Scientist: The target is a YdeI/OmpD-associated family protein from Alphaproteobacteria.

Target sequence: MSYFPYRFEGEIVHHDVGSETYAYTVVFLPGELAQKLPLKTYPRLRVSGEIGEHPFEAALTPVRGCWYILLSRKMLRTLGSGVGDIVEVCFDIADQDAVNVPKALQEALSANRKMDRLWKAQTAGKQRGLAYRVASAKTLATQNKRISEVFGILSGKLDMRGKPVD

Starting minibinder: VSRRIKDPRIRRELRLLSRDFFDWRRNDPDGDPPNGAEGPEDFLEFFFDLYPDVDPEDIPEGFFDFLREFAAEAAQ

Co-folded model of the target and the binder:
Amino acid sequence: MSYFPYRFEGEIVHHDVGSETYAYTVVFLPGELAQKLPLKTYPRLRVSGEIGEHPFEAALTPVRGCWYILLSRKMLRTLGSGVGDIVEVCFDIADQDAVNVPKALQEALSANRKMDRLWKAQTAGKQRGLAYRVASAKTLATQNKRISEVFGILSGKLDMRGKPVD
Amino acid sequence: VSRRIKDPRIRRELRLLSRDFFDWRRNDPDGDPPNGAEGPEDFLEFFFDLYPDVDPEDIPEGFFDFLREFAAEAAQ
Repeated sequence: MSYFPYRFEGEIVHHDVGSETYAYTVVFLPGELAQKLPLKTYPRLRVSGEIGEHPFEAALTPVRGCWYILLSRKMLRTLGSGVGDIVEVCFDIADQDAVNVPKALQEALSANRKMDRLWKAQTAGKQRGLAYRVASAKTLATQNKRISEVFGILSGKLDMRGKPVD
Repeated sequence: VSRRIKDPRIRRELRLLSRDFFDWRRNDPDGDPPNGAEGPEDFLEFFFDLYPDVDPEDIPEGFFDFLREFAAEAAQ
């Protein structure tokens, strides 16, 4: 039985971002809890746990001296919740450097010292984004295309869309 | 007057990455999502993970206008 050392209840609220048609939907981290977390070292601290008994992973997003968790519309549907509702959030600090590298990508990197070196020079966030690009492929053909795009991005030949850099 | 991401390279990347995300959602939502992001909040978390110094309030208003169209579909 897993135990999450950090927990709070929070109201789901909007964070207005200047749009007439959209606001972020968020749960603010209590200030007392924020003081217990290594937020000076990791301003976007990655955490994992449960919101209302549903698993989640997120980064604590900094805004004007506070932090919040951004809630997707999918998560809100799963919770059956919306703005004004109270939810329980339980979490632990995640491994900030963890990247789930798909097997095919790891094999391709291992076979190419130059690309492996360029890969290791990236931030964990960029590694996660590039790995996710490969992991989201539904077919082997798309997976191989995405691996080639990752190598083009690492070498500076392609932008993050996989298009030639002008 | 909207706030802006200060670094013009990062502004350009947001514009181009979000365009690919919206083009995928509009034209081929059953296909593979670019960069793995299946929804607009997933896309924003992916983007903030790439550029952790970007203030959420500096995201251009026009990006959110596109979200209005997809928010109605994502609620299904």

Every structure and outcome here is computed, and none comes from a binding measurement.

What does Gly31Glu/Ala74Lys do to the binder?

Colleague: It is predicted to be harmless, with no real gain. In a binder loop, Gly31's backbone hydrogen bond to target Lys138 gives way to a salt bridge from Glu31 to target Arg146. In helix 3, Ala74 grazes target Arg73, while Lys74 finds no lasting partner. The binder shifts, with gains and losses that may cancel. The starting sequence remains the working design.

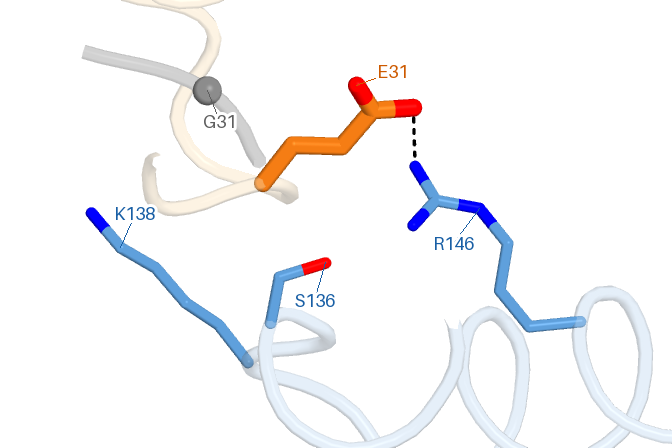
Gly31Glu near target Ser136, Lys138 and Arg146, with the old side chain gray, the new one orange and target residues blue. Each close-up shows one of several predicted models, with close polar atoms joined by dashes; some don't hold up in repeat predictions, and the text doesn't count them.

Scientist: And Glu38Arg/Leu50Asn?

Colleague: That pair is predicted to be harmful. Leu50, in binder helix 2, rests against target Lys126 and Met160, while loop residue Glu38 only brushes target Lys74. The variant has no reliable placement, so its contacts are unknown. Losing a greasy side chain could hurt, as could bringing arginine near a lysine.

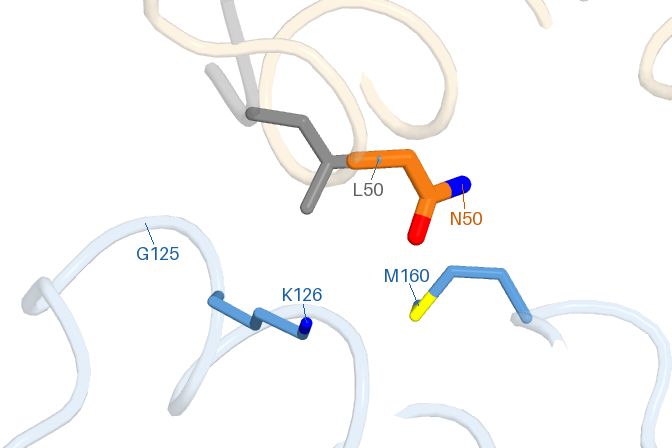
Leu50Asn, overlaid on the earlier design's pose, with target Gly125, Lys126 and Met160.

Scientist: What about Leu16Phe/Glu41Leu?

Colleague: The prediction is harmful, and the binder's position becomes uncertain. Leu16, in helix 1, originally lies against target Arg161. Glu41, in helix 2, hydrogen-bonds to target Tyr22 and touches Leu70 and Ser72. Leucine cannot make that bond, a possible cause, though the phenylalanine may contribute.

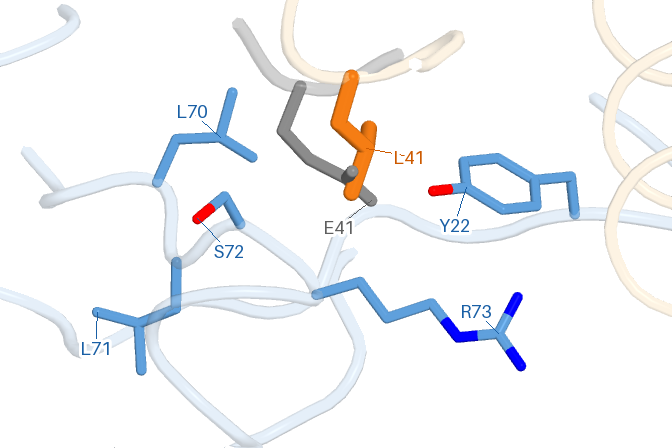
Glu41Leu with target Tyr22, Leu70, Leu71, Ser72 and Arg73.

Scientist: How does Leu16Tyr/Arg19Lys fare?

Colleague: It is predicted to be harmless but no better, so it is not kept. Tyr16 leans on target Arg161 as leucine does, suggesting room for a ring. Binder Arg19 puts a like charge near Arg161, whereas Lys19 has no regular contact. Any relief may be offset by binder Pro56 and Glu57 losing hydrogen bonds to target Tyr24 and His15.

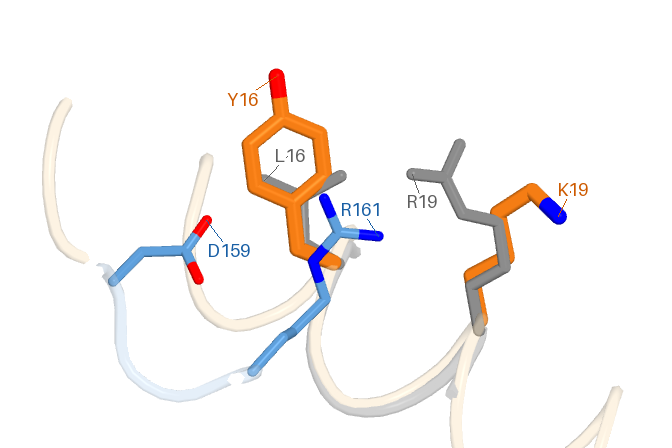
Leu16Tyr/Arg19Lys beside target Asp159 and Arg161.

Scientist: What happens with Asn35Glu/Glu41Lys?

Colleague: This design is predicted to be harmful. Binder loop residue Asn35 normally hydrogen-bonds to target Arg133, and Glu41 to target Tyr22. No dependable pose shows what takes their place. Reversing the charge at 41 may suit this arginine-rich surface poorly, but the replacements cannot be judged separately.

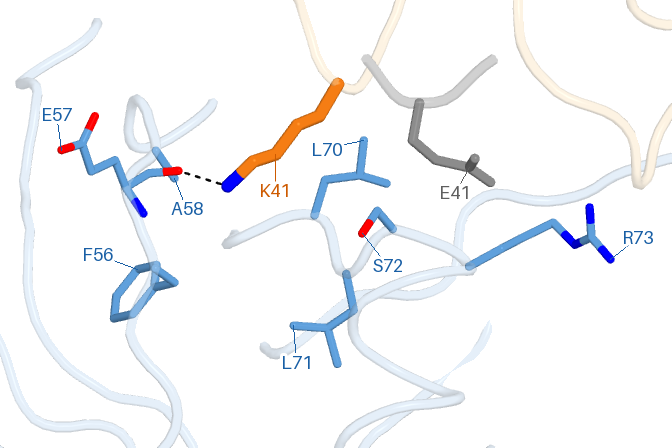
Glu41Lys amid target Phe56, Glu57, Ala58, Leu70, Leu71, Ser72 and Arg73.

Scientist: And Phe46Tyr/Phe64Tyr?

Colleague: It is predicted to be harmless, though with doubt, because the pose is unreliable. Phe46, in binder helix 2, covers target Gly129 and Met160. Phe64, in helix 3, meets target Val17, Ser19, Tyr22 and Tyr24. Tyrosine keeps the rings, which might preserve that packing. The working design is unchanged.

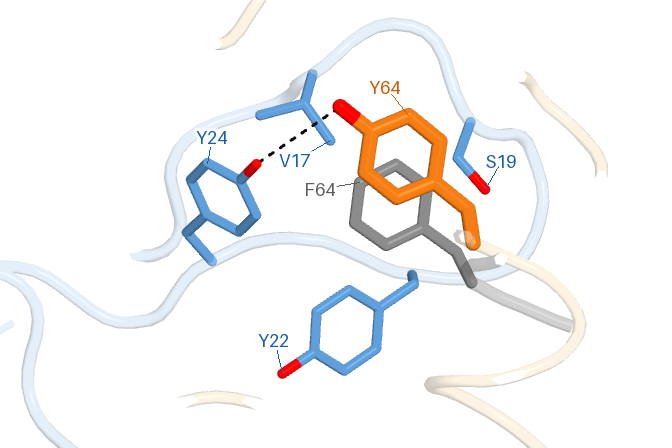
Phe64Tyr with target Val17, Ser19, Tyr22 and Tyr24.

Scientist: What comes of Leu17Glu/Asn35Ser?

Colleague: Together they are predicted to be harmful, and no trustworthy pose emerges. Leu17, in binder helix 1, sits against target Met160, a nonpolar partner poorly suited to glutamate. Serine may also be too short to reach target Arg133 as Asn35 does.

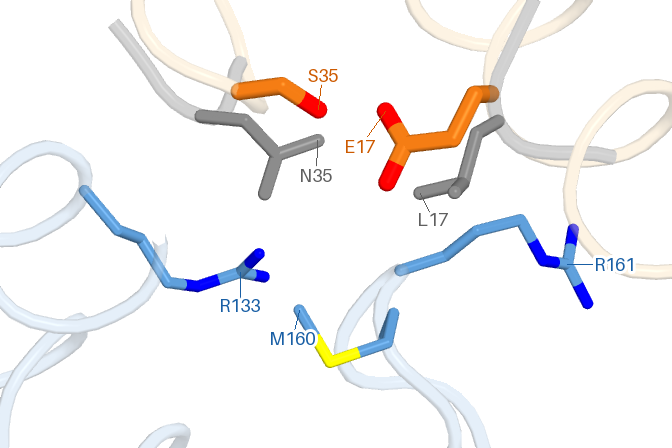
Leu17Glu/Asn35Ser, overlaid on the earlier design's pose, with target Arg133, Met160 and Arg161.

Scientist: How about Asp49Asn/Pro60Ala?

Colleague: It is predicted to be very helpful and becomes the working design. In binder helix 2, Asp49 forms salt bridges with target Arg46 and Arg128, while neutral Asn49 simply rests against Arg128. In helix 3, Pro60 has no stable partner, but Ala60 nestles against target Tyr24. The binder shifts, and its Glu38 pairs with target Arg77 and Lys138. Removing proline may let the helix sit better, and losing salt bridges may cost little once their charges need not shed water. Neither replacement can be credited alone.

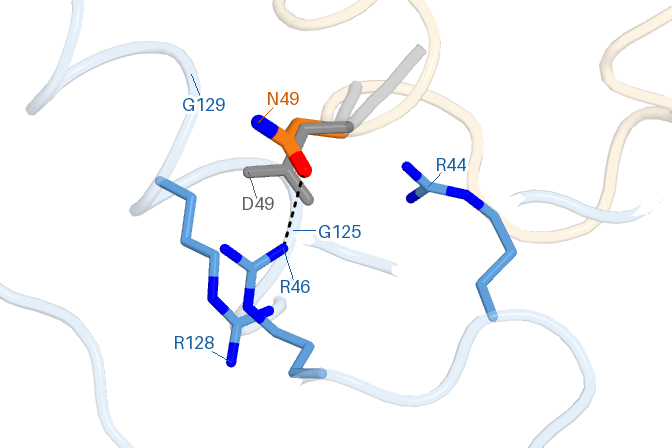
Asp49Asn with target Arg44, Arg46, Gly125, Arg128 and Gly129.

Scientist: From there, what does Arg25Phe/Asp42Leu do?

Colleague: It is predicted to be very harmful. Arg25, in binder helix 1, has no consistent target contact, while Asp42, in helix 2, hydrogen-bonds to target Tyr132. The variant cannot be placed with confidence. Swapping charged side chains for greasy ones may spoil a polar part of the interface.

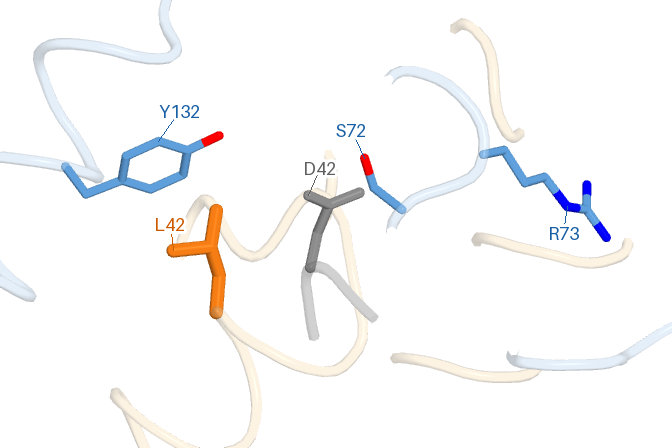
Asp42Leu near target Ser72, Arg73 and Tyr132.

Scientist: And Gly39Ala/Pro56Ile?

Colleague: Strongly harmful is the prediction. Binder loop residue Gly39 skims target Arg73, and Ala39 loses that touch. Pro56, in helix 3, fits against target Thr61 and Pro62, but isoleucine keeps only Thr61. Binder Glu41 also loses the hydrogen bonds it makes to target Thr25 in the working design. Glycine's flexibility or proline's rigidity may help align these segments.

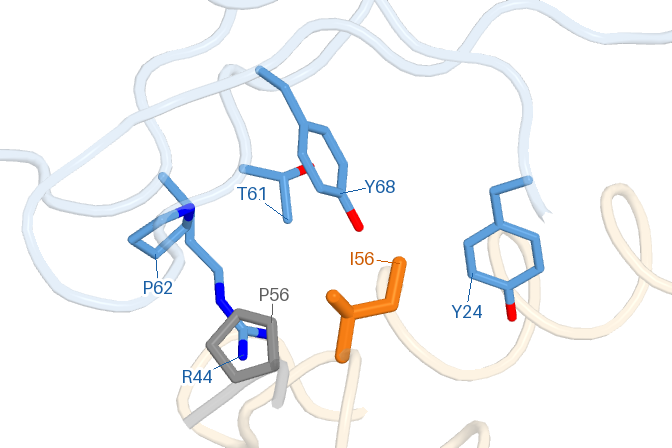
Pro56Ile with target Tyr24, Arg44, Thr61, Pro62 and Tyr68.

Scientist: What about Arg3Ser/Glu41Met?

Colleague: This too is predicted to be very harmful. Ser3, in a binder loop, removes a like charge near target Arg64, which should be welcome. Met41 still touches target Tyr24 and Leu70, but lacks glutamate's hydrogen bonds to the backbone and side chain of Thr25. I suspect position 41, since leucine, lysine and methionine all lack the carboxylate, although each comes with another replacement.

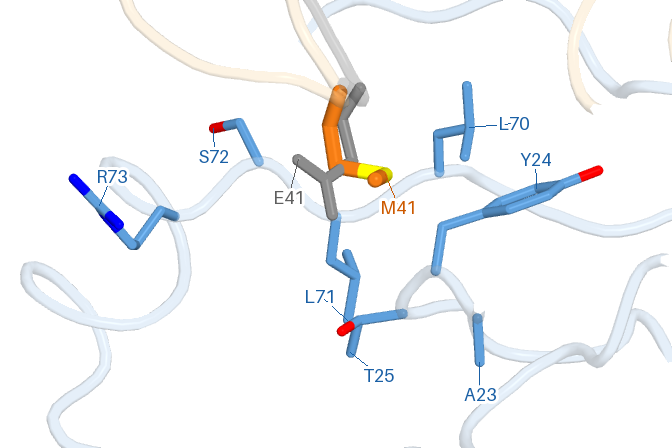
Glu41Met with target Ala23, Tyr24, Thr25, Leu70, Leu71, Ser72 and Arg73.

Scientist: How does Gly39Tyr/Asp42Ile turn out?

Colleague: It is predicted to be severely harmful. Despite its bulk, Tyr39 only grazes target Arg73, as glycine does. Ile42 touches target Tyr132 without aspartate's hydrogen bond. The binder moves, and its Glu41 loses hold of the target's Thr25 backbone. A side chain at 39 or a greasy one at 42 may unsettle that nearby anchor.

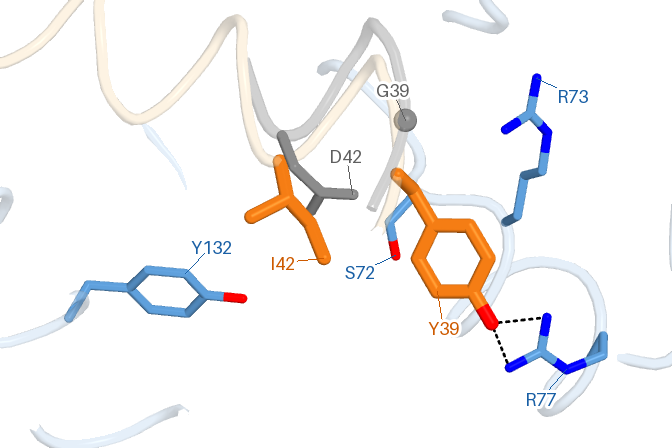
Gly39Tyr/Asp42Ile with target Ser72, Arg73, Arg77 and Tyr132.

Scientist: And Glu13Ile/Phe48Leu?

Colleague: The pair is predicted to be very harmful. Glu13, in binder helix 1, touches target Met160, and isoleucine does not. Phe48, in helix 2, spans target Arg44, Thr61 and Leu70, while leucine reaches only Arg44. Lost packing at either site could explain the decline.

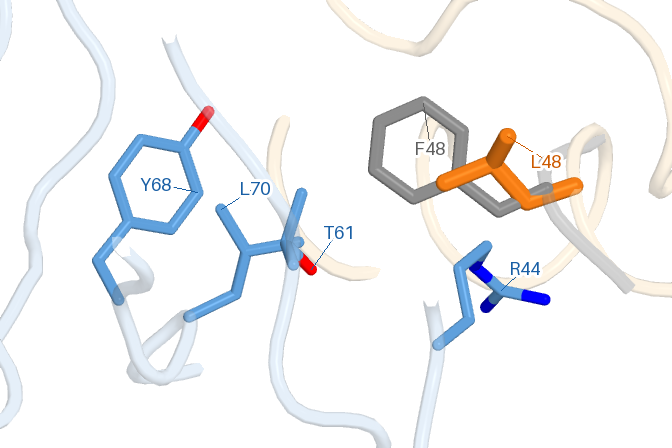
Phe48Leu with target Arg44, Thr61, Tyr68 and Leu70.

Scientist: What does Arg25Glu/Ala37Pro bring?

Colleague: It is predicted to be helpful and becomes the working design. Where Arg25 has no partner, Glu25 forms a salt bridge with target Arg73. In the binder loop, Ala37's faint touch on target Tyr132 becomes firm packing with proline, whose ring suits an aromatic face. Either may supply the gain. Binder Glu38 loses its salt bridges and Asp42 its bond to Tyr132, so those contacts seem dispensable here, and their loss may not explain the earlier declines.

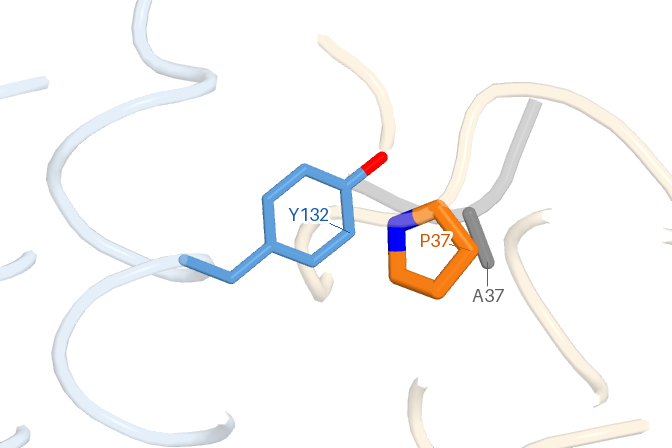
Ala37Pro beside target Tyr132.

Scientist: And Arg4Tyr/Glu61Leu?

Colleague: It is predicted to be harmless, with no clear benefit, and is not kept. Binder loop position 4 makes no sustained contact as either residue. In helix 3, Leu61 settles against target Val17, which glutamate only brushes, but that nonpolar match brings no evident gain.

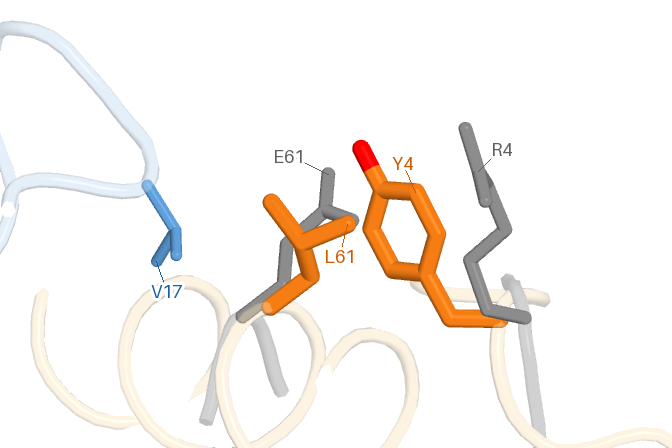
Arg4Tyr/Glu61Leu, with target Val17 drawn.

Scientist: Which design comes out best overall?

Colleague: The one carrying Arg25Glu/Ala37Pro/Asp49Asn/Pro60Ala, which is predicted to be far better than the start and has a confidently modelled interface.

Final sequence: VSRRIKDPRIRRELRLLSRDFFDWERNDPDGDPPNGPEGPEDFLEFFFNLYPDVDPEDIAEGFFDFLREFAAEAAQ

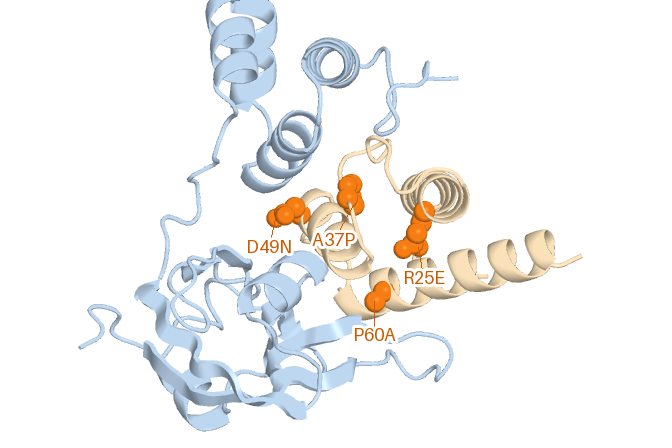
The whole final complex, with the target pale blue, the binder pale orange and side chains that differ from the start as orange spheres.

Scientist: What does this target want from a binder?

Colleague: The predictions favor nonpolar packing around a polar anchor, though paired replacements leave each position's role an inference. That anchor is binder Glu41, hydrogen-bonded to target Thr25. Binder Leu17, Phe46 and Leu50 gather at target Met160, Phe48 and Pro56 lie over target Thr61, and Phe64 meets target Tyr22 and Tyr24.

They also favor an acid at binder position 25 facing target Arg73, proline at 37 against Tyr132, and a neutral amide at 49 together with alanine at 60 against Tyr24. Binder Asn35 is worth keeping beside target Arg133.

They argue against replacing binder Glu41 or Gly39, putting greasy residues at 42, shrinking Phe48, or making 17 or 50 polar. Although the target's surface is rich in arginine and lysine, more salt bridges do not reliably mean stronger predicted binding.